Reading the Interface of a Minibinder for a DUF7344 Protein

The target, a DUF7344 domain-containing protein from Haladaptatus: MPFDTLSENDRDAERWKTSATPDLDTLFTVFSNELRRETLFALQGEDRALSLSDLVGRLEGGTDERIRTSLVHAHLPMLEEARLVTWNRAQESVEMESFPEKYHRLLATVDRTA

The starting design, a 91-residue minibinder: SEEERKKRAEILDAMQAFLGALAYVLEGIEEEIDEKMKKKFMKQGKKHLGEFASEEDIKELEKKLKKAKTSEEIIEAVAEFFSKIKKRNFN

Predicted starting complex, target first:
């Protein structure tokens, strides 16, 4: 798990040691929705935080207004609570905290048996 | 048909959920693949994919996960399970 220089406030140090791995039920919930998966994929492709507007523009499945509403009211809170993203509300930006590199290999292996 | 497209999307979403969770566990955790984690994956697999799989396929996945000692063995067991779900539901 990544660890950053600690700010030493509230629960940050404990987070990277004890809750660095979301529980499995949380992971299944997060990855069970297409927009949440697409959000993580868009963020994984960037080495930096994306503005909320840029993120919305990369996603499909509705108008930009509908996608933004879904992200703000449902998906980003869920991803943030699972500690998969950092959502800076003041800057209106989102950054991936970590992404499993093995995911693409797993996908390739599963597709090979089709 | 719209019904077949909707079912296929539901199955693909459940498979993607399984893969995402599996990838995270296999990549970001130094934990050995222990029996508790394997049981949790079986519980989630049955919950999300069980209606699309035969009892025989579910038992075979469980058997292979119990034997598996490496990430590669787990990945192959899951890939085989997904292949059977696709053959059962997508043809």
């Amino acid at each position: 798990m990544p660890f950053d220089t600690l700010s030493e406030n509230d629960r940050d140090a404990e987070r990277w040691k004890t809750s660095a791995t979301p529980d499995l039920d949380t992971l299944f919930t997060v990855f069970s929705n297409e927009l949440r998966r697409e959000t993580l994929f868009a963020l994984q492709g960037e080495d930096r935080a994306l503005s909320l507007s840029d993120l919305v523009g990369r996603l499909e499945g509705g108008t930009d207004e509908r996608i933004r509403t879904s992200l703000v009211h449902a998906h980003l809170p869920m991803l943030e609570e699972a500690r998969l993203v950092t959502w800076n509300r003041a800057q209106e930006s989102v950054e991936m905290e970590s992404f499993p590199e093995k995911y693409h290999r797993l996908l390739a292996t599963v597709d090979r048996t089709a | 048909s719209e019904e077949e497209r909707k079912k296929r999307a539901e199955i693909l979403d459940a498979m993607q959920a399984f893969l995402g969770a599996l990838a995270y566990v296999l990549e970001g955790i130094e934990e050995e693949i222990d029996e508790k984690m394997k049981k949790k994956f079986m519980k989630q697999g049955k919950k999300h994919l069980g209606e699309f799989a035969s009892e025989e396929d579910i038992k075979e996945l469980e058997k292979k996960l119990k034997k598996a000692k490496t990430s590669e063995e787990i990945i192959e067991a899951v890939a085989e399970f997904f292949s059977k779900i696709k053959k059962r539901n997508f043809n």

The site is mostly helical. The binder's first helix lies across target Leu27, Phe28, Phe31 and Tyr103, with Arg37 and Pro100 at the edges. Its second helix meets Leu24, Asp25 and Phe28, and its fourth meets Arg105, Leu106, Thr109 and Val110. All structures and binding outcomes here are computed, and none is measured. Edits always refer to the binder, and each variant is built on the running best and compared with it.

Q: What do A17I, Y24V and I75L do together?

A: The variant is less likely to bind, by the model. Ile17 adds target Phe28 to its neighbours, but Leu75 lets go of target Thr109. Val24 loses the tyrosine's contact with target Pro100 while picking up Pro22 and Phe31. The lost packing may outweigh the new, though no edit is isolated.

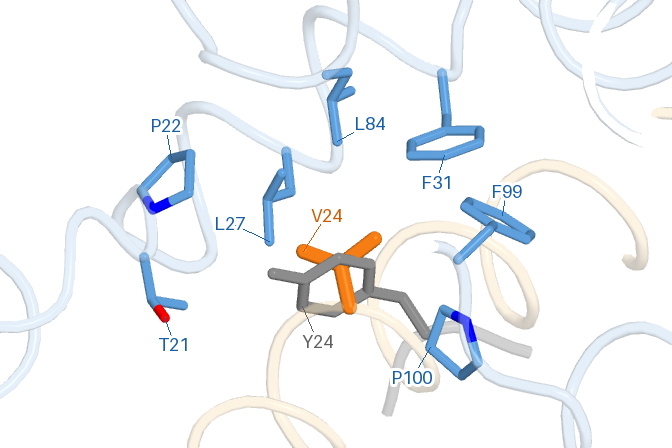
Y24V near target Leu27, Phe31, Leu84 and Pro100, with the old side chain gray, the new one orange and target residues blue. In every panel, a dashed line is a polar contact in that particular model; only those that persist from model to model count as bonds in the text.

Q: How about D13I with A23D?

A: Binding becomes far less likely, and the model cannot place the binder reliably. Ile13 cannot keep the aspartate's salt bridge to target Arg37, and Asp23 puts a charge where alanine sat against target Pro100 and Tyr103. Either could be costly.

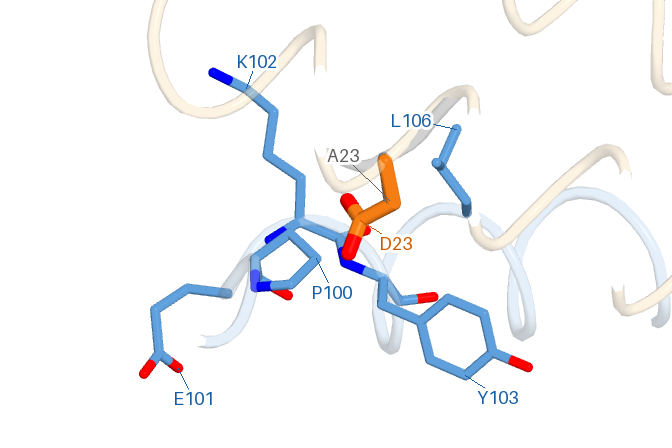
A23D laid onto the earlier design's pose, near target Pro100 and Tyr103.

Q: What follows from F18Y alone?

A: The model finds it less likely to bind. Either ring lies against target Phe28, so the local contact does not explain this. Nearby, binder Phe41 loses Phe28, and binder Gln16 loses its hydrogen bond to target Tyr103, hinting at a wider shift.

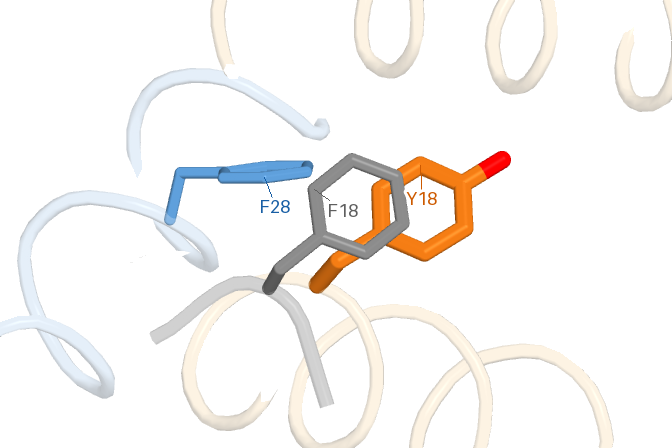
F18Y beside target Phe28.

Q: And Y24F with Q44H?

A: This pair lowers the modelled likelihood of binding. Phe24 keeps the tyrosine's partners and adds target Phe31. His44, like the glutamine, hydrogen-bonds to target Asp25 and touches Phe28, but it no longer reaches Leu24. These small differences offer no clear cause.

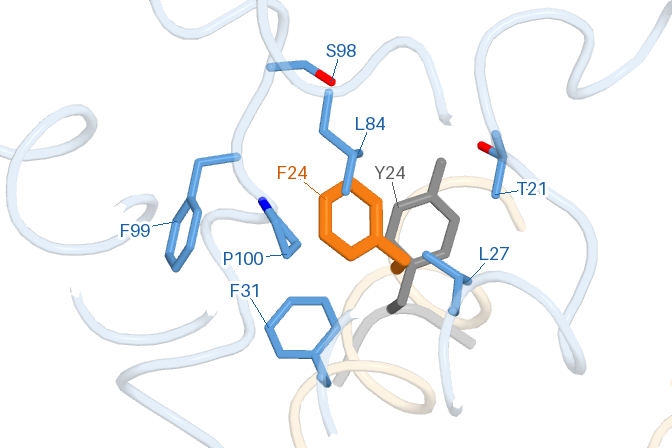
Y24F among target Leu27, Phe31, Leu84 and Pro100.

Q: What comes of V25G and I75E?

A: The variant is more likely to bind, by the model, and becomes the running best. Position 25 only grazes the target with either residue. Glu75 gives up the isoleucine's contact with target Thr109, stays on Leu106 and takes over the Arg105 salt bridge from binder Glu72. An acid plausibly suits this basic edge, though the glycine may contribute too.

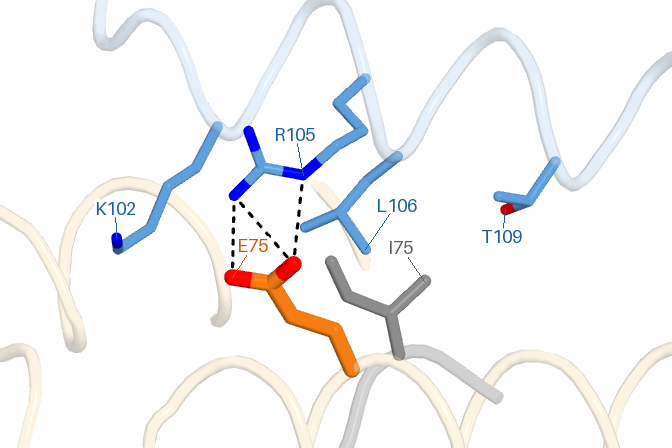
I75E near target Lys102, Arg105, Leu106 and Thr109.

Q: What happens with A21N, E27Q and E75L?

A: The model makes binding far less likely and yields no dependable complex. Asn21 brings a polar amide to where alanine met target Leu27 and Phe28, Gln27 removes a charge beside target Pro100, and Leu75 cannot pair with target Arg105. Their separate costs are unknown.

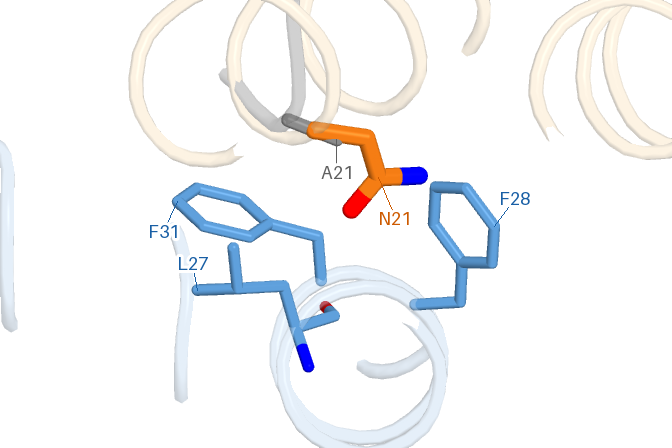
A21N near target Leu27, Phe28 and Phe31.

Q: How does Q44H fare by itself?

A: By the model it is more likely to bind, so it is carried forward. In the running best, Gln44 contacts only target Phe28. His44 keeps that contact and hydrogen-bonds to target Asp25, which also gains a salt bridge from binder Lys43. Histidine seems to suit a spot between an acid and an aromatic ring.

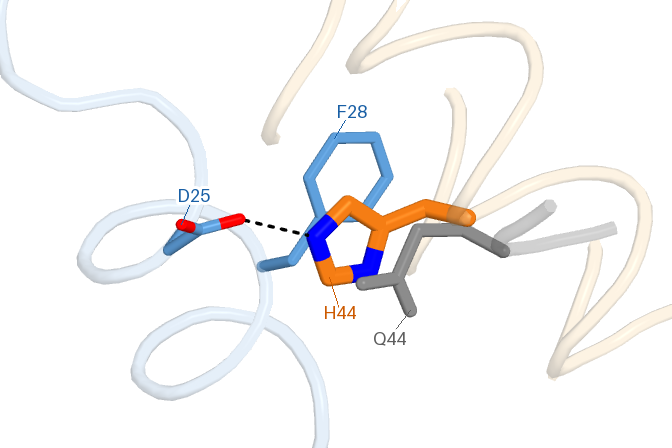
Q44H beside target Asp25 and Phe28.

Q: What about H44R with K86L?

A: Binding is less likely in the model. Arg44 turns the hydrogen bond with target Asp25 into a salt bridge, but binder Lys43 loses its own, so the pairing may simply change hands. Leu86 touches target Thr113 but cannot make the lysine's hydrogen bond to the Thr109 backbone.

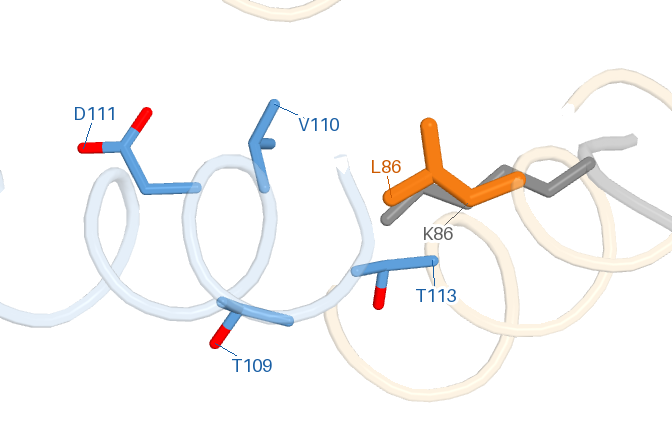
K86L near target Thr109 and Thr113.

Q: Where do Y24F, E27I and H44Y lead?

A: They lead to a variant far less likely to bind, by the model. Phe24 exchanges target Pro100 for Met96, and Ile27 adds target Trp16. Tyr44 still hydrogen-bonds to target Asp25, but binder Lys43 loses its salt bridge there. The new nonpolar contacts evidently do not compensate.

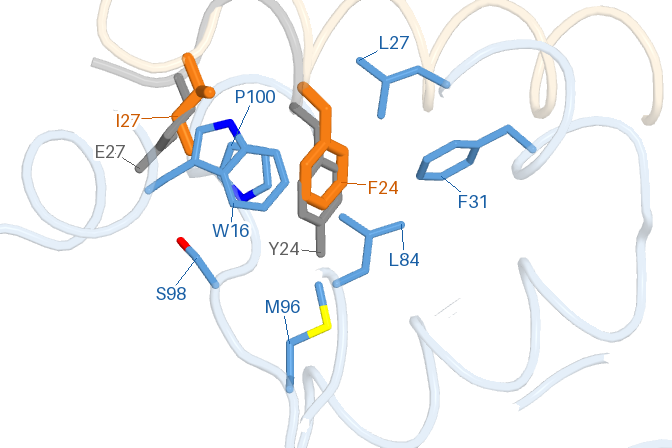
Y24F and E27I near target Trp16, Phe31, Met96 and Pro100.

Q: What is the effect of Y24Q, H44R and F82Y?

A: The modelled chance of binding drops sharply, and the binder's placement is uncertain. Gln24 removes a ring nestled among target Leu27, Phe31, Leu84, Phe99 and Pro100, a plausible cause. However, Arg44 also replaces the histidine at target Asp25, and Tyr82 adds a hydroxyl near target Val110.

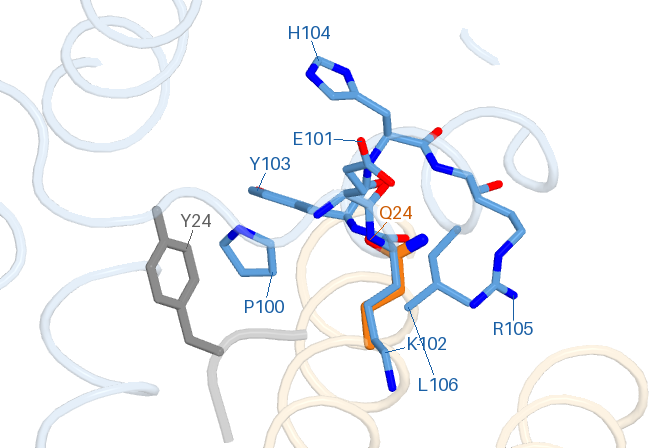
Y24Q laid onto the earlier design's pose, with target Pro100, Lys102 and Tyr103.

Q: How do K40A, E75Q and K86R turn out?

A: This variant is far less likely to bind, the model says. Ala40 loses the lysine's salt bridges to target Asp23 and Asp25, and Gln75 loses the glutamate's to target Lys102 and Arg105. Arg86 trades a backbone hydrogen bond for a salt bridge with target Asp111, apparently too little in return.

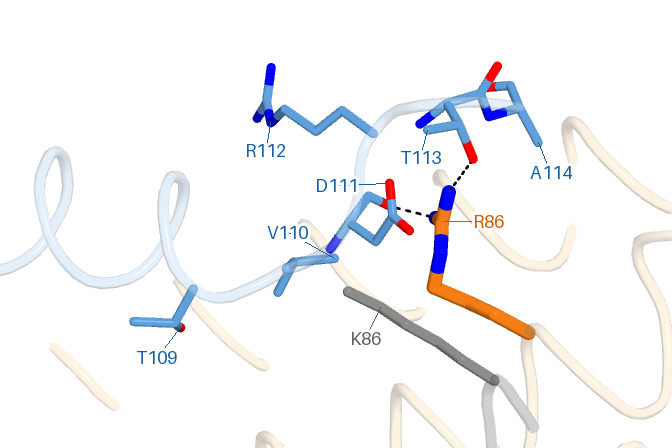
K86R near target Thr109 and Asp111.

Q: And L22F with F90L?

A: By the model, binding is far less likely. Phe22 rests against target Leu106, which leucine only brushed, and position 90 makes no lasting target contact either way. The contacts do not explain the drop; a disturbance of the binder's own packing is one possibility.

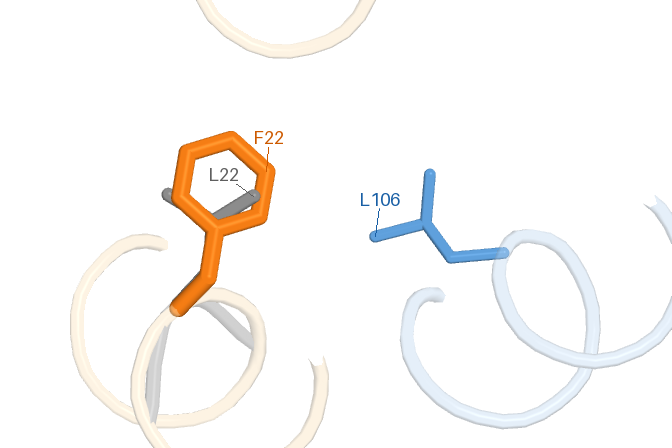
L22F beside target Leu106.

Q: What do Y24F, E27K and F90H bring?

A: They leave the design far less likely to bind in the model. Phe24 keeps the tyrosine's partners and adds target Met96, Lys27 hydrogen-bonds to the target Ser98 backbone, and His90 stays off the interface. Binder Ala23 loses target Lys102, which hardly accounts for so much. Reversing the charge at 27 or replacing Phe90 might matter.

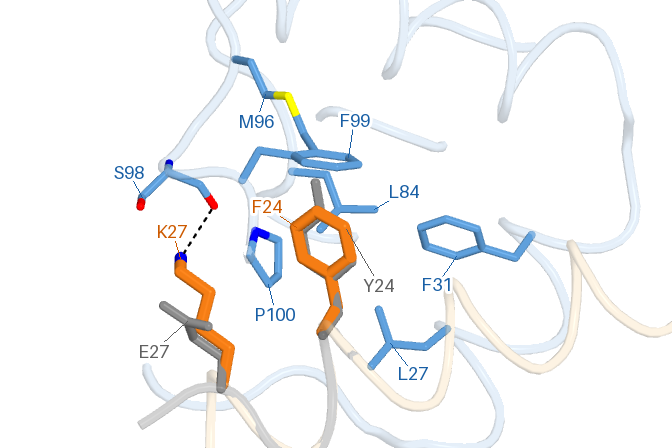
Y24F and E27K near target Phe31, Met96, Ser98 and Pro100.

Q: What does F82S do alone?

A: It makes binding less likely, by the model. Phe82 covers target Val110, whereas the small, polar serine only skims Thr109. This isolated edit suggests that nonpolar bulk is useful here.

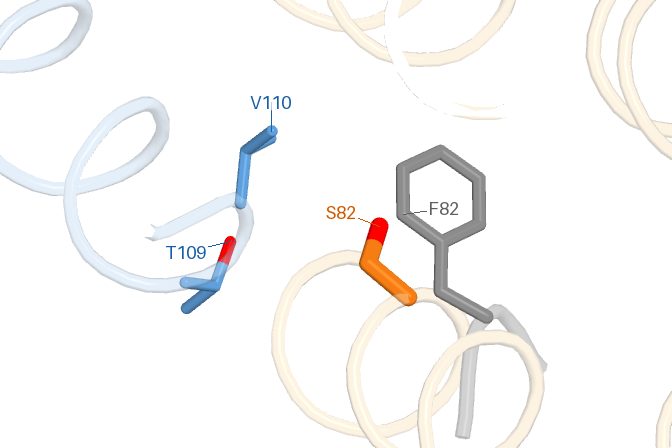
F82S near target Thr109 and Val110.

Q: What results from Q16E, F18Y and A79L?

A: The model rates the variant more likely to bind, and all three edits enter the running best. Glu16 keeps the glutamine's contacts with target Tyr103 and Leu107, adds target Phe41 and forms a salt bridge with Arg37, despite the nearby negative Glu38. Leu79 reaches target Leu106 and Thr109, where alanine had no steady contact. Tyr18 stays on target Phe28. Since F18Y alone was unfavorable earlier, the other two edits are the likelier contributors.

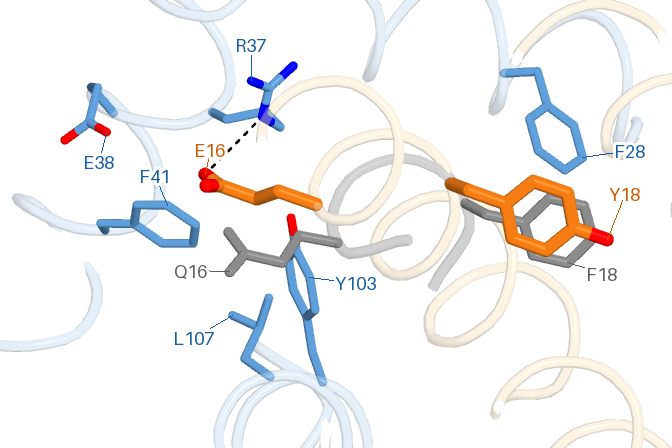
Q16E and F18Y with target Phe28, Arg37, Glu38 and Tyr103.

Q: How about L22I and L26F?

A: Binding comes out less likely in the model. Before and after, position 22 scarcely meets target Leu106, and position 26 scarcely meets target Lys102. The contacts leave the decline unexplained.

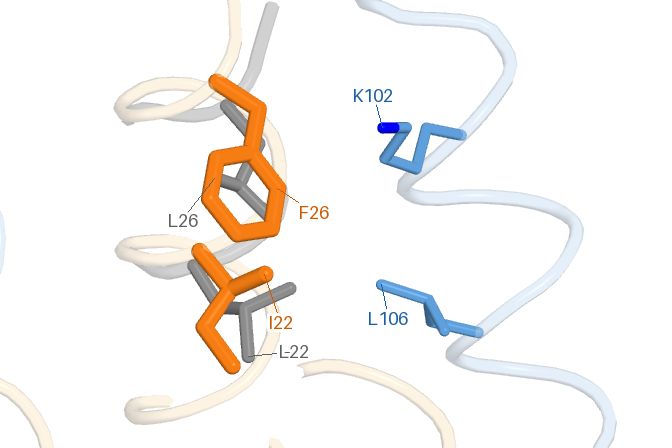
L22I and L26F near target Leu106 and Lys102.

Q: What follows from K40Y and H48L?

A: The variant is far less likely to bind, by the model, and has no trustworthy docked position. Lys40 lay against target Leu24 and formed a salt bridge with Asp25, which tyrosine cannot do. His48 had no stable target contact, so the lost charge is the more obvious suspect, though it is not isolated.

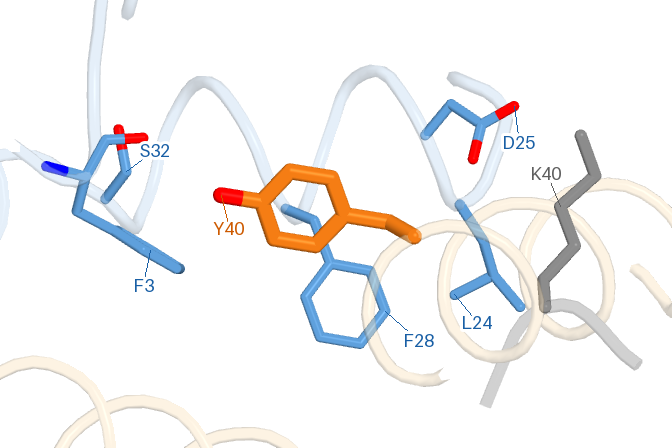
K40Y laid onto the earlier design's pose, near target Leu24, Asp25 and Phe28.

Q: What happens with D13S, A21L and H44Q?

A: Modelled binding becomes far less likely. Ser13 offers target Arg37 a hydrogen bond in place of a salt bridge. Leu21 reaches target Leu24 but loses the alanine's contact with Phe28, while Gln44 keeps the histidine's partners. Binder Glu16 and Ala17 also change neighbours, so the larger leucine may be displacing the helix.

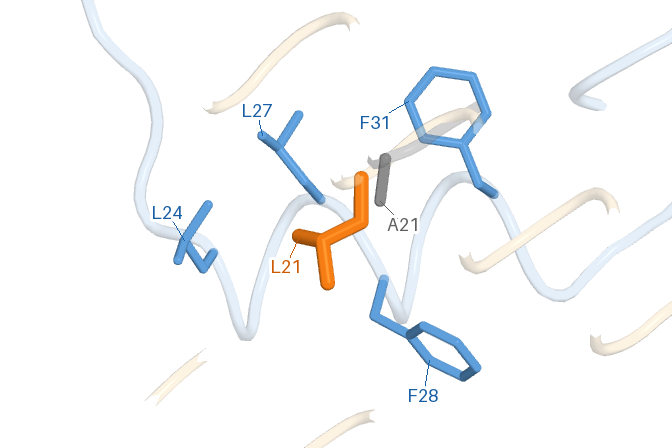
A21L among target Leu24, Leu27, Phe28 and Phe31.

Q: And F41L?

A: By the model, it is about as likely to bind, and the running best stands. Leucine meets target Leu24 and Phe28 just as phenylalanine does, suggesting that nonpolar bulk is enough here.

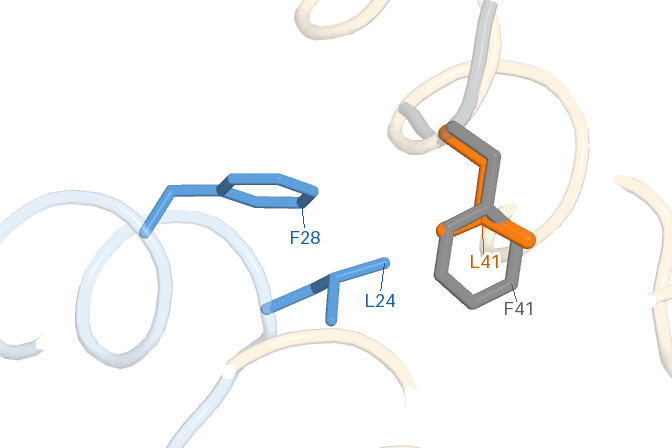
F41L beside target Leu24 and Phe28.

The overall best carries Q16E, F18Y, V25G, Q44H, I75E and A79L. By the model it is far more likely to bind than the starting design, and its interface is predicted with confidence.

Its sequence: SEEERKKRAEILDAMEAYLGALAYGLEGIEEEIDEKMKKKFMKHGKKHLGEFASEEDIKELEKKLKKAKTSEEIEEAVLEFFSKIKKRNFN

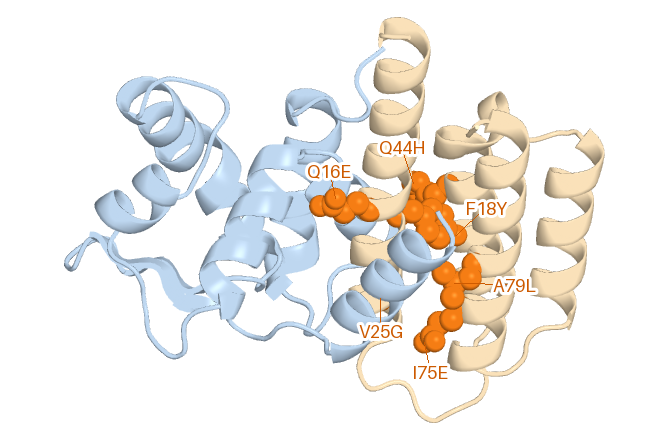
The final complex, with the target pale blue, the binder pale orange and side chains that differ from the start as orange spheres.

The predictions favor a nonpolar centre bordered by matched charges. In the centre, small alanines at binder positions 21 and 23 lie close against the target, and Tyr24 sits among target Leu27, Phe31, Leu84 and Pro100. Phenylalanine or leucine at binder 41 covers target Leu24 and Phe28. Binder Leu19, Leu79 and Phe82 together cover target Leu106, Thr109 and Val110.

At the borders, they favor acids at binder 13 and 16 for target Arg37, and glutamate at 75 for target Lys102 and Arg105. Target Asp25 is served by binder Lys40, Lys43 and His44, while binder Lys86 hydrogen-bonds to the end of the target's last helix.

The clearest single change to avoid is replacing binder Phe82 with serine. With less certainty, because the edits come in groups, the predictions also argue against removing paired charges, putting larger or polar residues at 21 or 23, and replacing Tyr24, Glu27, Leu22 or Phe90, even though the last two have little or no contact with the target.